# Antibody changes around an arginine of a lasso peptide chaperone

An arginine on a strand of the target lies among aromatic side chains, with loops and helices nearby. The target is a PqqD family chaperone of lasso peptide biosynthesis from Actinomadura, and the binder is an antibody Fv. All structures and binding outcomes here are computed predictions, not measurements.

Target sequence: MAQVFRLSGDIARTATEYGEVLLDERRGRYFRLSRTAAVIVGLLEDGGDVPGTARELHERYGIAEDRARADIAGLLARLRDLGLVAS

Starting design: VH: EVQLLESGGGLVQPGGSLRLSCAVSGITVSDYDMNWVRQAPGKGLEWIGIIYSNGYTLYATWAKGRFTISRDNSKNTVYLQMNSLRAEDTAVYYCARDKKSDVKTEGMDLWGQGTLVTVSS VL: DIQMTQSPSSVSASVGDRVTITCQSSPSVRVSFASWYQQKPGKAPKLLIYEDSNLQSGVPSRFSGSGSGTDFTLTISSLQPEDFATYYCGGLLIPPKEWTFGGGTKVEIK

The two are predicted to dock like this:
């Protein structure tokens, strides 16, 4: 069974007029997602897996699937380093 | 080489208007969030506002209604339109780029050299 | 009125001294991530530290940042002659989602 991506429990994801944001109310941190990052986070949190998310990026934006996988991996590493991913 | 170059400053009378330009080279300006910041002589830095890569703008509360930020992607240039100018608007005006990231935490990693606006009768 | 208070407003120090600059928001307001800027007379500001403690590329390792929430610190571990400048903290306030700067700290070399 593929591991489900989850944002940490205290992270609120919300849309704004300038893009999607993550709010960590516990630490008082504010993070703004790029358009691509918002799509990735949304798909993964809705139960998608990495291969399916990479295909979606390819279909929407023309990104080669191997580049899209690398971009997803980089984003997840960044989110983990910032303490935003549930352990 | 990435550069930001402000221009359009000068002497203007109170109540007047002025448009500043921030010409951007070495990058595509619409890929970045771009800020305007000012500094009155002998004073600290004061944030004016931002234009996001998608074109949406936000302003400091004191700047709303008098200052407008816009962008012309074909000229790779950001503008600051200043109206109803007052003596306290005398300052060096900088444009500044936010760090590019898929998860942005803010920080202005590249600044222009500034352009001086003097509001005096 | 929400502000970041930066202290001291000035410091006079010798080459080799450790210099500490603090930045503090009011207790009811959080600063998301602090960044620190150096400005020399007649020049534009230069980013030193972002995300509270990350060193910007090309910045000497004698500069360091720490803190979170309402209290942030910039430290120069061994002051050099080229560090004579004014230093500013900056950050995004939460709320109201507005960028602000501290009032500045002038570092003078004896």
């Amino acid at each position: 069974m593929a591991q489900v991506f989850r944002l940490s429990g205290d992270i609120a994801r919300t849309a704004t007029e300038y893009g999607e944001v993550l709010l960590d109310e516990r630490r008082g941190r504010y993070f703004r997602l790029s358009r691509t990052a918002a799509v990735i986070v949304g798909l993964l949190e809705d139960g998608g897996d990495v291969p399916g998310t990479a295909r979606e990026l390819h279909e929407r934006y023309g990104i080669a699937e191997d580049r899209a996988r690398a971009d997803i991996a980089g984003l997840l590493a960044r989110l983990r380093d910032l303490g935003l991913v549930a352990s | 080489e990435v550069q930001l170059l402000e221009s359009g400053g000068g002497l203007v009378q109170p109540g007047g208007s002025l448009r500043l330009s921030c010409a951007v080279s070495g990058i595509t300006v619409s890929d970045y969030d771009m800020n305007w910041v000012r500094q009155a002589p002998g004073k600290g830095l004061e944030w004016i506002g931002i234009i996001y890569s998608n074109g949406y703008t936000l302003y400091a509360t004191w700047a709303k209604g008098r200052f407008t930020i816009s962008r012309d992607n074909s000229k790779n240039t950001v503008y600051l339109q200043m109206n109803s100018l007052r003596a306290e608007d005398t300052a060096v005006y900088y444009c500044a780029r936010d760090k590019k990231s898929d998860v942005k935490t803010e920080g202005m990693d590249l600044w222009g050299q500034g352009t001086l606006v003097t509001v005096s009768s | 009125d929400i502000q970041m208070t930066q202290s001291p407003s000035s410091v006079s120090a010798s080459v080799g001294d450790r210099v500490t600059i603090t930045c503090q928001s009011s207790p009811s307001v959080r600063v998301s991530f602090a960044s620190w800027y150096q400005q020399k007379p007649g020049k534009a500001p230069k980013l030193l530290i972002y995300e509270d403690s990350n060193l910007q590329s090309g910045v000497p390792s004698r500069f360091s940042g720490s803190g979170s929430g309402t209290d942030f610190t910039l430290t120069i571990s061994s002051l050099q002659p080229e560090d004579f400048a004014t230093y500013y903290c900056g950050g995004l306030l939460i709320p109201p989602k507005e960028w602000t700067f501290g009032g500045g700290t002038k570092v003078e070399i004896k």

Numbering is sequential along each chain. Binder residues are marked heavy or light, and all others belong to the target. Initially, heavy CDR-H3 runs alongside that arginine, Arg32, heavy CDR-H2 meets Glu17 and Tyr18, and the light chain covers Arg27 through Phe31.

## Candidate 1

Is light F33M expected to keep, gain or lose binding?

Result: Likely to lose binding. In CDR-L1, methionine touches Arg29 and Phe31 just as phenylalanine does, while heavy Asp102 loses its packing on Ser34. A flat ring may fit here better than a flexible chain.

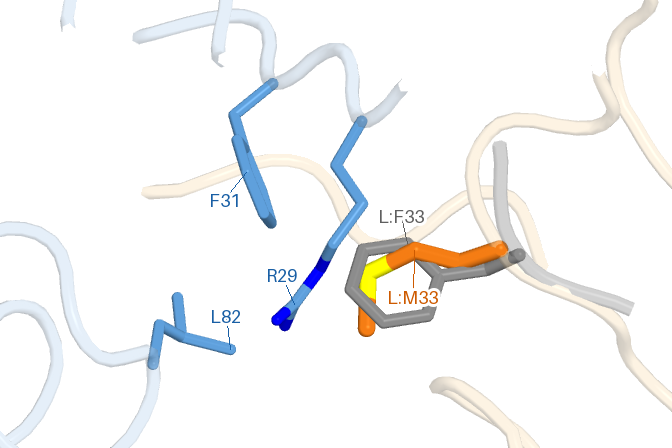
Light F33M near Arg29 and Phe31, with the old side chain gray, the new one orange and target residues blue. Dashes in these pictures mark polar contacts in a single prediction; some don't hold up in repeat predictions, and the text doesn't count them.

## Candidate 2

Will heavy Y52V + K104Y engage the target more strongly?

Result: No, much less strongly, by prediction. Heavy Val52 in CDR-H2 keeps Tyr18 but no longer reaches Arg32. Heavy Tyr104 in CDR-H3 retains the backbone bond to Arg32 and adds Leu33 and Ser34, yet neighboring residues lose contacts. Either change could be responsible.

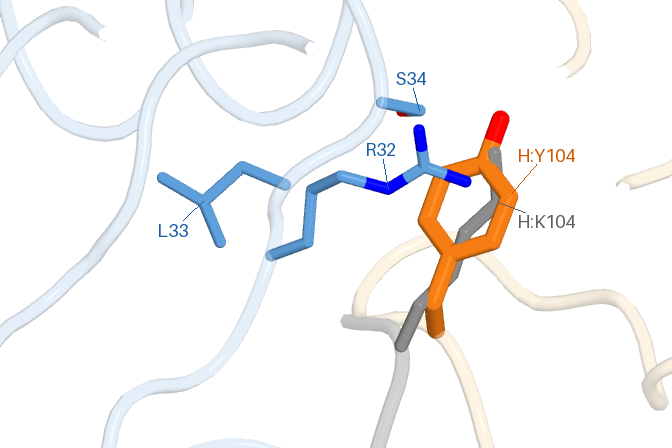
Heavy K104Y beside Arg32, Leu33 and Ser34.

## Candidate 3

Does heavy D33I help or hurt predicted binding?

Result: It hurts badly, and no reliable complex emerges. Heavy Asp33 in CDR-H1 forms a salt bridge with Arg32. Isoleucine cannot, which probably leaves that positive charge poorly compensated.

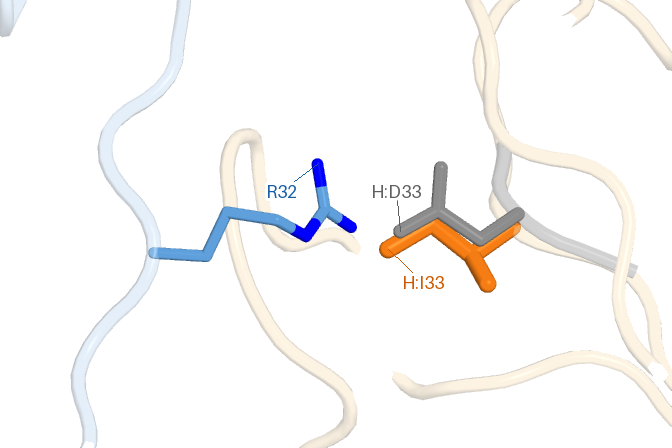
Heavy D33I near Arg32, laid onto the earlier pose.

## Candidate 4

Is heavy D102F a predicted downgrade from the running best?

Result: Yes, a downgrade. At this CDR-H3 position, phenylalanine keeps the backbone bond to Ser34 and reaches Asp71 and Leu75, but forfeits aspartate's side-chain hydrogen bond to Ser34. The added packing apparently does not repay that loss.

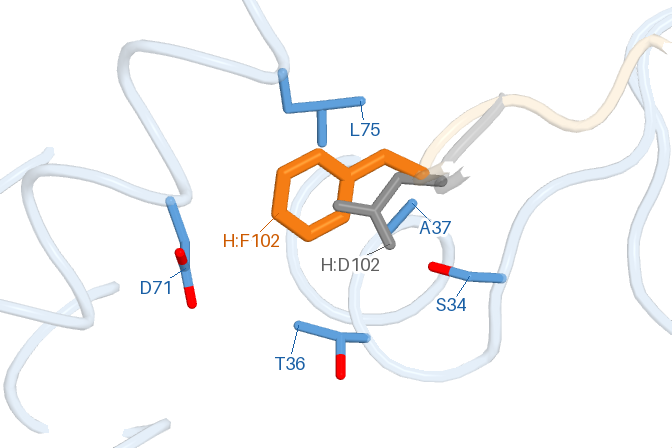
Heavy D102F among Ser34, Ala37, Asp71 and Leu75.

## Candidate 5

Is heavy L58V + light F33V predicted to strengthen or weaken binding?

Result: Predicted to weaken it greatly, with no dependable pose. Both changes shorten packing side chains, heavy Leu58 against Tyr18 and light Phe33 against Arg29 and Phe31. The valines may leave gaps.

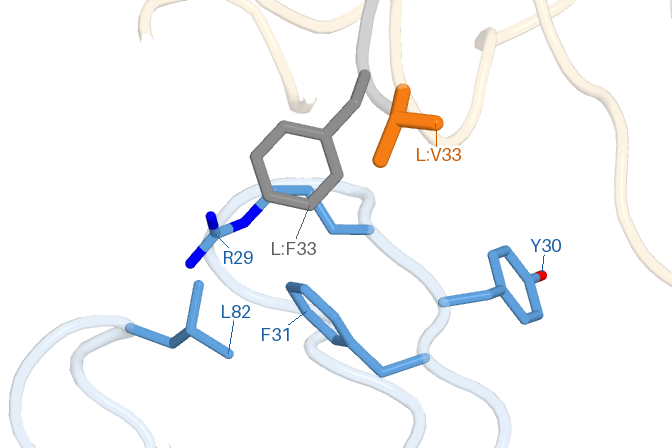
Light F33V near Arg29 and Phe31.

## Candidate 6

Does heavy S101Q + light R30E + S32F + L92R show enhanced predicted affinity?

Result: No, sharply diminished, and the binder docks differently. The three light positions leave the Arg27 to Tyr30 stretch: light Glu30 meets Ser34, light Phe32 meets Arg78 and light Arg92 pairs with Asp71. Heavy position 101, already marginal, makes no lasting contact. The new contacts seem a poor exchange.

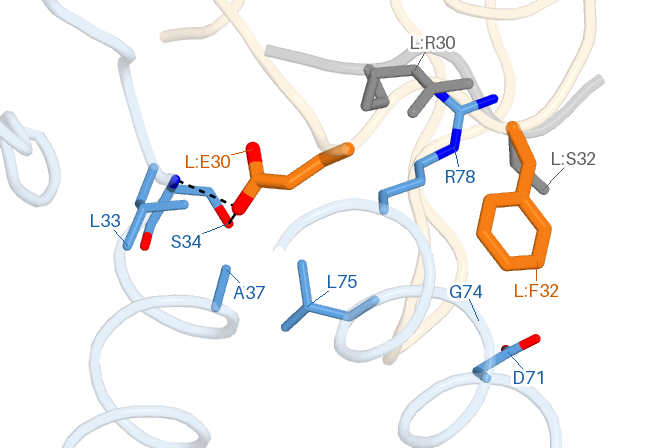
Light R30E + S32F near Ser34, Gly74 and Arg78, with the old binder laid onto the new pose.

## Candidate 7

Is heavy Y52F expected to keep, gain or lose binding?

Result: Likely to gain binding, so it becomes the running best. The ring still packs on Tyr18 and Arg32. In CDR-L3, light Ile94 gains Gly28 and light Pro96 forms a backbone hydrogen bond to Tyr18. Removing the hydroxyl may let the surroundings settle closer.

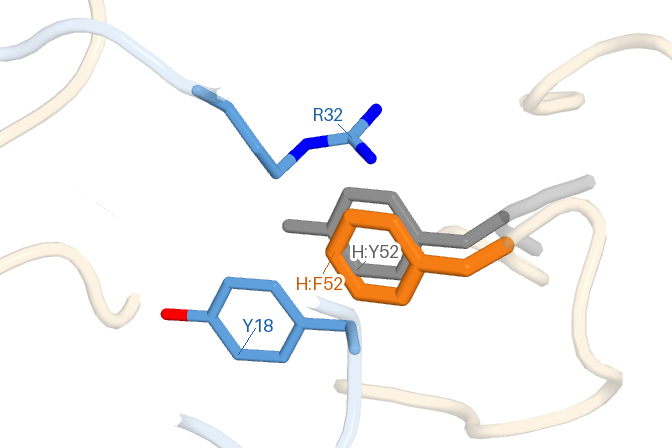
Heavy Y52F beside Tyr18 and Arg32.

## Candidate 8

Will heavy F52Y + N54T + D102E + light F33D engage the target more strongly?

Result: No, predicted binding is far weaker and the pose is uncertain. Besides restoring the hydroxyl, the changes alter residues that hydrogen-bond to Glu17's backbone and to Ser34, and replace the ring against Phe31 with a charge. Their costs cannot be separated.

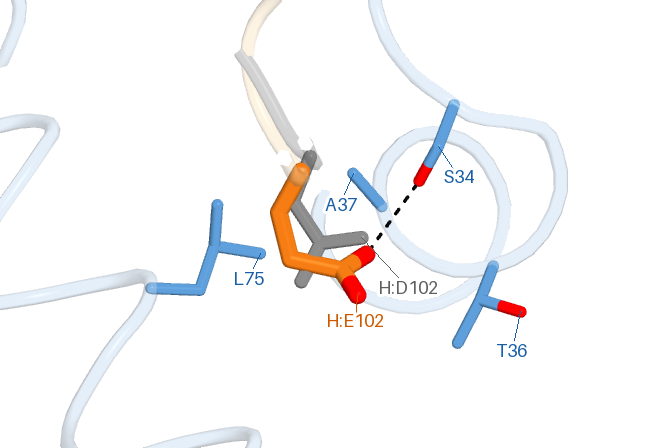
Heavy D102E near Ser34 and Ala37.

## Candidate 9

Does heavy Y56K + V103Q help or hurt predicted binding?

Result: It hurts greatly, leaving no trustworthy pose. Heavy Tyr56 packs on Glu17 and Tyr18, while heavy Val103 nestles among Phe31, Leu33, Arg78 and Leu82. Longer, polar glutamine plausibly misfits that largely hydrophobic pocket, though the lost ring could also matter.

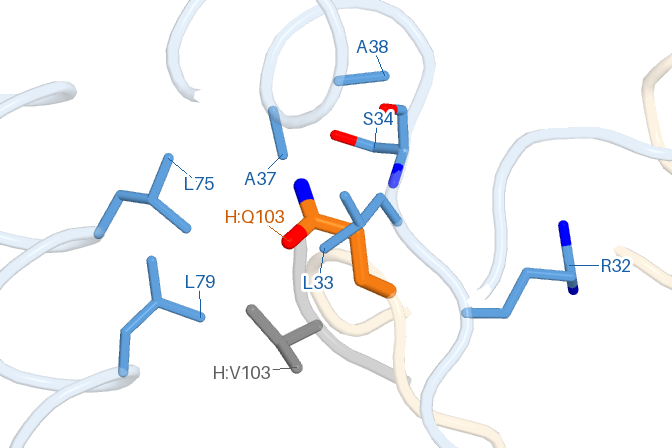
Heavy V103Q near Leu33, Leu75 and Leu79, laid onto the earlier pose.

## Candidate 10

Is heavy D102Y + K104W a predicted downgrade?

Result: Yes, a large one. Heavy Tyr102 trades the side-chain bond with Ser34 for one with Asp71, echoing the loss in candidate 4. Heavy Trp104 still lies on Arg32, but heavy Glu106 loses its salt bridge there. The bulky pair may disturb CDR-H3.

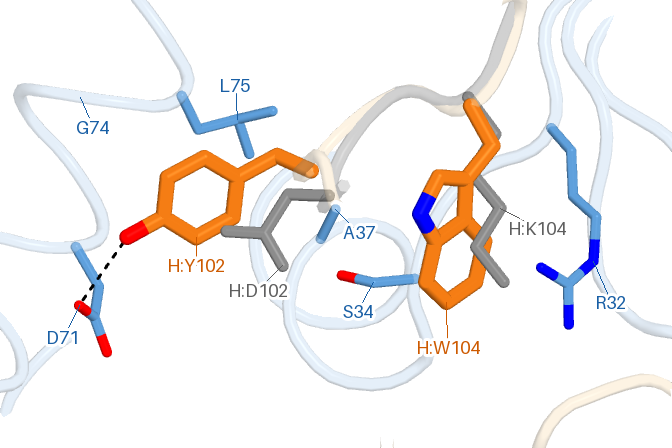
Heavy D102Y + K104W near Arg32, Ser34 and Asp71.

## Candidate 11

Is heavy K104Y + light L92P predicted to strengthen or weaken binding?

Result: Predicted to strengthen it, and both changes carry forward. Tyrosine removes a positive charge beside Arg32, keeps the backbone bond and adds packing on Ser34. Light Pro92 only grazes Tyr30, where leucine packed. Relieved repulsion is plausible, though neither change is isolated. In hindsight, heavy Y52V looks the likelier problem in candidate 2.

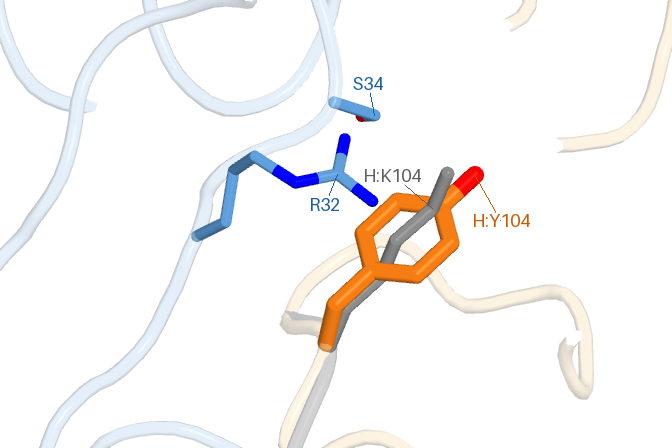
Heavy K104Y against Arg32 and Ser34.

## Candidate 12

Does heavy Y104E + light K97Y show enhanced predicted affinity?

Result: No, greatly diminished, despite a new salt bridge from heavy Glu104 to Arg32. Packing on Ser34 disappears, light Tyr97 holds Tyr18 but loses Tyr30, and contacts with Arg29, Phe31 and Arg78 slip elsewhere. Matching charges does not ensure a better overall fit.

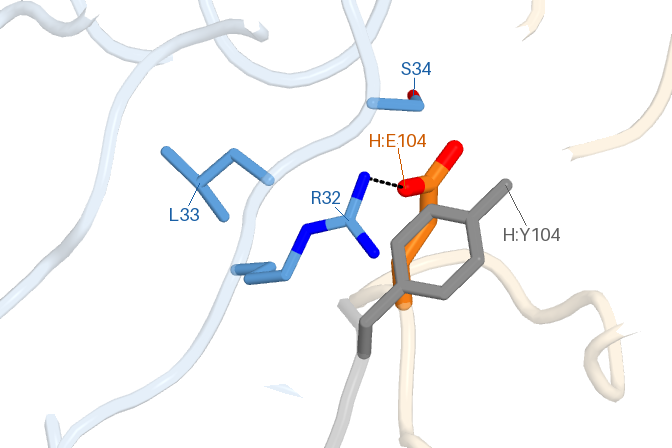
Heavy Y104E near Arg32 and Ser34.

## Candidate 13

Is heavy V103T + light I94L expected to keep, gain or lose binding?

Result: Likely to lose much binding. Light Leu94 preserves isoleucine's contacts. Heavy Thr103 hydrogen-bonds to Arg32 and Arg78 but gives up Phe31, Leu33 and Leu82. Since threonine resembles valine in shape, its polarity is the main suspect.

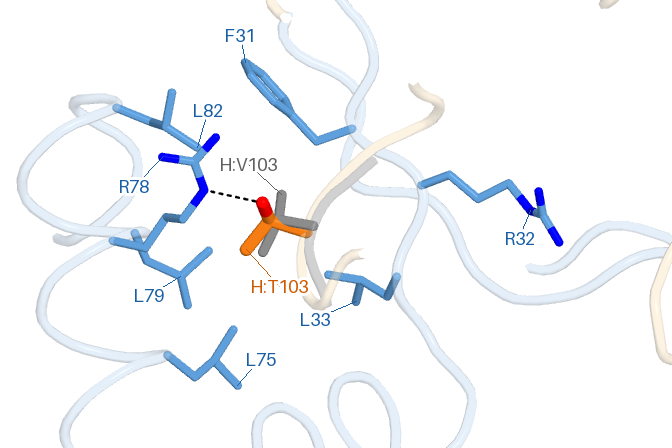
Heavy V103T near Phe31, Leu33, Arg78 and Leu82.

## Candidate 14

Will light I94N let the binder engage the target more strongly?

Result: No, less strongly in the model. Isoleucine rests on Gly28, Arg29 and Tyr30, which asparagine merely brushes. This patch appears to favor nonpolar bulk.

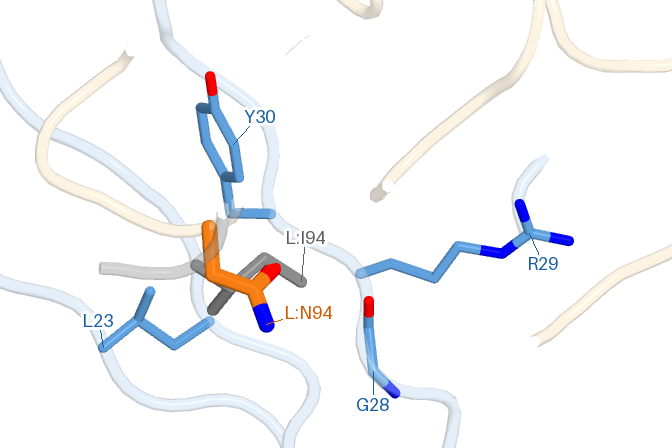
Light I94N beside Gly28, Arg29 and Tyr30.

## Candidate 15

Does heavy F52W + light R30Q + F33Q + E51Y help or hurt predicted binding?

Result: It hurts severely, and no convincing pose remains. Light Arg30 contributes little contact beforehand, but the other changes enlarge the ring beside Tyr18, remove the ring against Phe31 and abolish light Glu51's salt bridge with Arg78. Any could contribute.

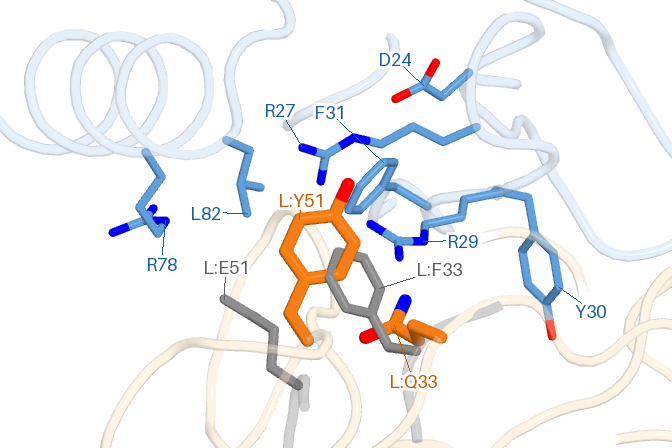
Light E51Y + F33Q near Arg29, Phe31 and Arg78.

## Candidate 16

Is heavy Y104L a predicted downgrade?

Result: Yes, a steep one. Leucine preserves the backbone bond to Arg32 but packs on neither Arg32 nor Ser34. The short, branched side chain seems unable to lie along the arginine.

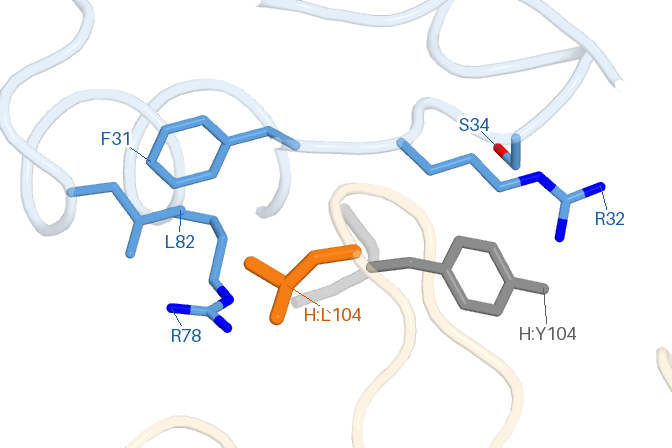
Heavy Y104L near Arg32 and Ser34.

## Candidate 17

Is heavy Y104F predicted to strengthen or weaken binding?

Result: Predicted to weaken it, though less than leucine does. Phenylalanine keeps Arg32 but loses Ser34. Tyrosine's hydroxyl appears useful here, unlike at heavy position 52.

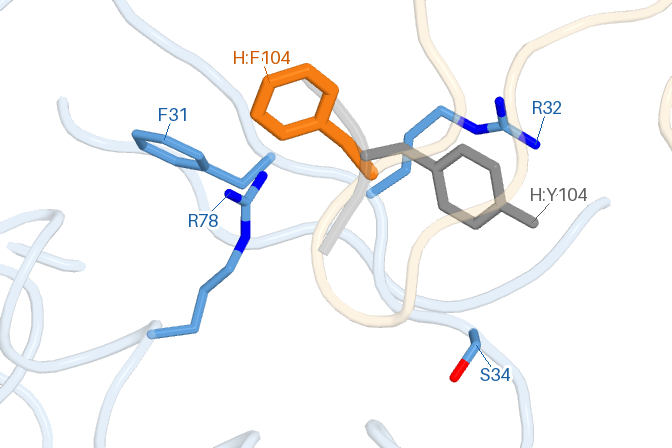
Heavy Y104F near Arg32 and Ser34.

## Candidate 18

Does heavy Y104Q + light N54K + I94F + K97I show enhanced predicted affinity?

Result: Yes, enhanced, and all four changes are kept. Light Phe94 extends its packing to Glu25, and light Arg30 gains a hydrogen bond to Glu25's backbone. Light Ile97 retains Tyr18 and Tyr30, while heavy Gln104 keeps Arg32 but drops Ser34. Light Lys54 in CDR-L2, previously out of steady contact, puts a like charge near Arg78. Broader packing may outweigh that, but no change is isolated.

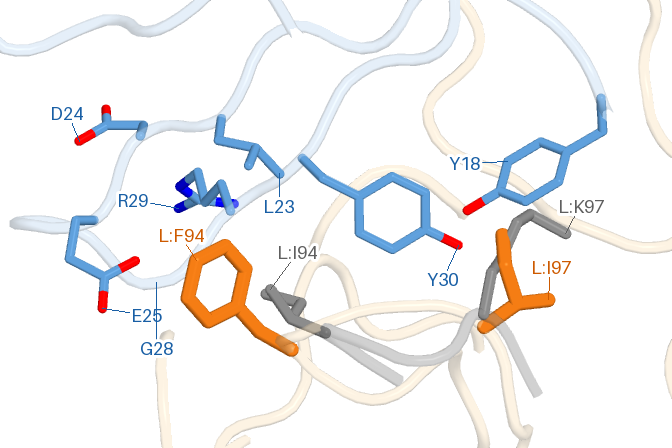
Light I94F + K97I near Tyr18, Glu25 and Tyr30.

## What the target wants

Candidate 18 is the overall best, with a confidently modelled interface and far better predicted binding than the start. It carries heavy Y52F + K104Q and light N54K + L92P + I94F + K97I.

Final design: VH: EVQLLESGGGLVQPGGSLRLSCAVSGITVSDYDMNWVRQAPGKGLEWIGIIFSNGYTLYATWAKGRFTISRDNSKNTVYLQMNSLRAEDTAVYYCARDKKSDVQTEGMDLWGQGTLVTVSS VL: DIQMTQSPSSVSASVGDRVTITCQSSPSVRVSFASWYQQKPGKAPKLLIYEDSKLQSGVPSRFSGSGSGTDFTLTISSLQPEDFATYYCGGPLFPPIEWTFGGGTKVEIK

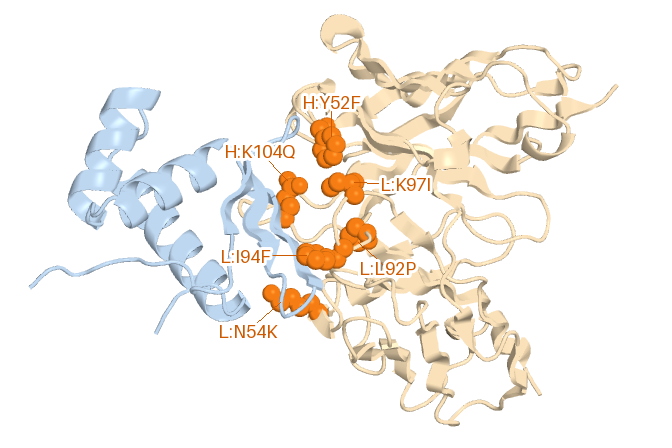
The final complex, with the target pale blue, the binder pale orange and side chains differing from the start as orange spheres.

Around Arg32, the predictions favor aspartate at heavy 33, phenylalanine at heavy 52 and, at heavy 104, a side chain that packs along the arginine and has an uncharged polar tip, such as tyrosine or glutamine. They also favor aspartate at heavy 102 for Ser34 and, with less direct evidence, valine at heavy 103 for the hydrophobic pocket.

On the light chain, they favor phenylalanine at 33 against Arg29 and Phe31, and nonpolar bulk at 94 over Gly28 through Tyr30. Light Glu51 and Asp52 pair with Arg78 and Arg29 in both the starting and final designs, though neither is tested alone.

The predictions argue against removing Arg32's acidic partner, putting rings at heavy 102 or leucine at heavy 104, and placing polar side chains at heavy 103 or light 94.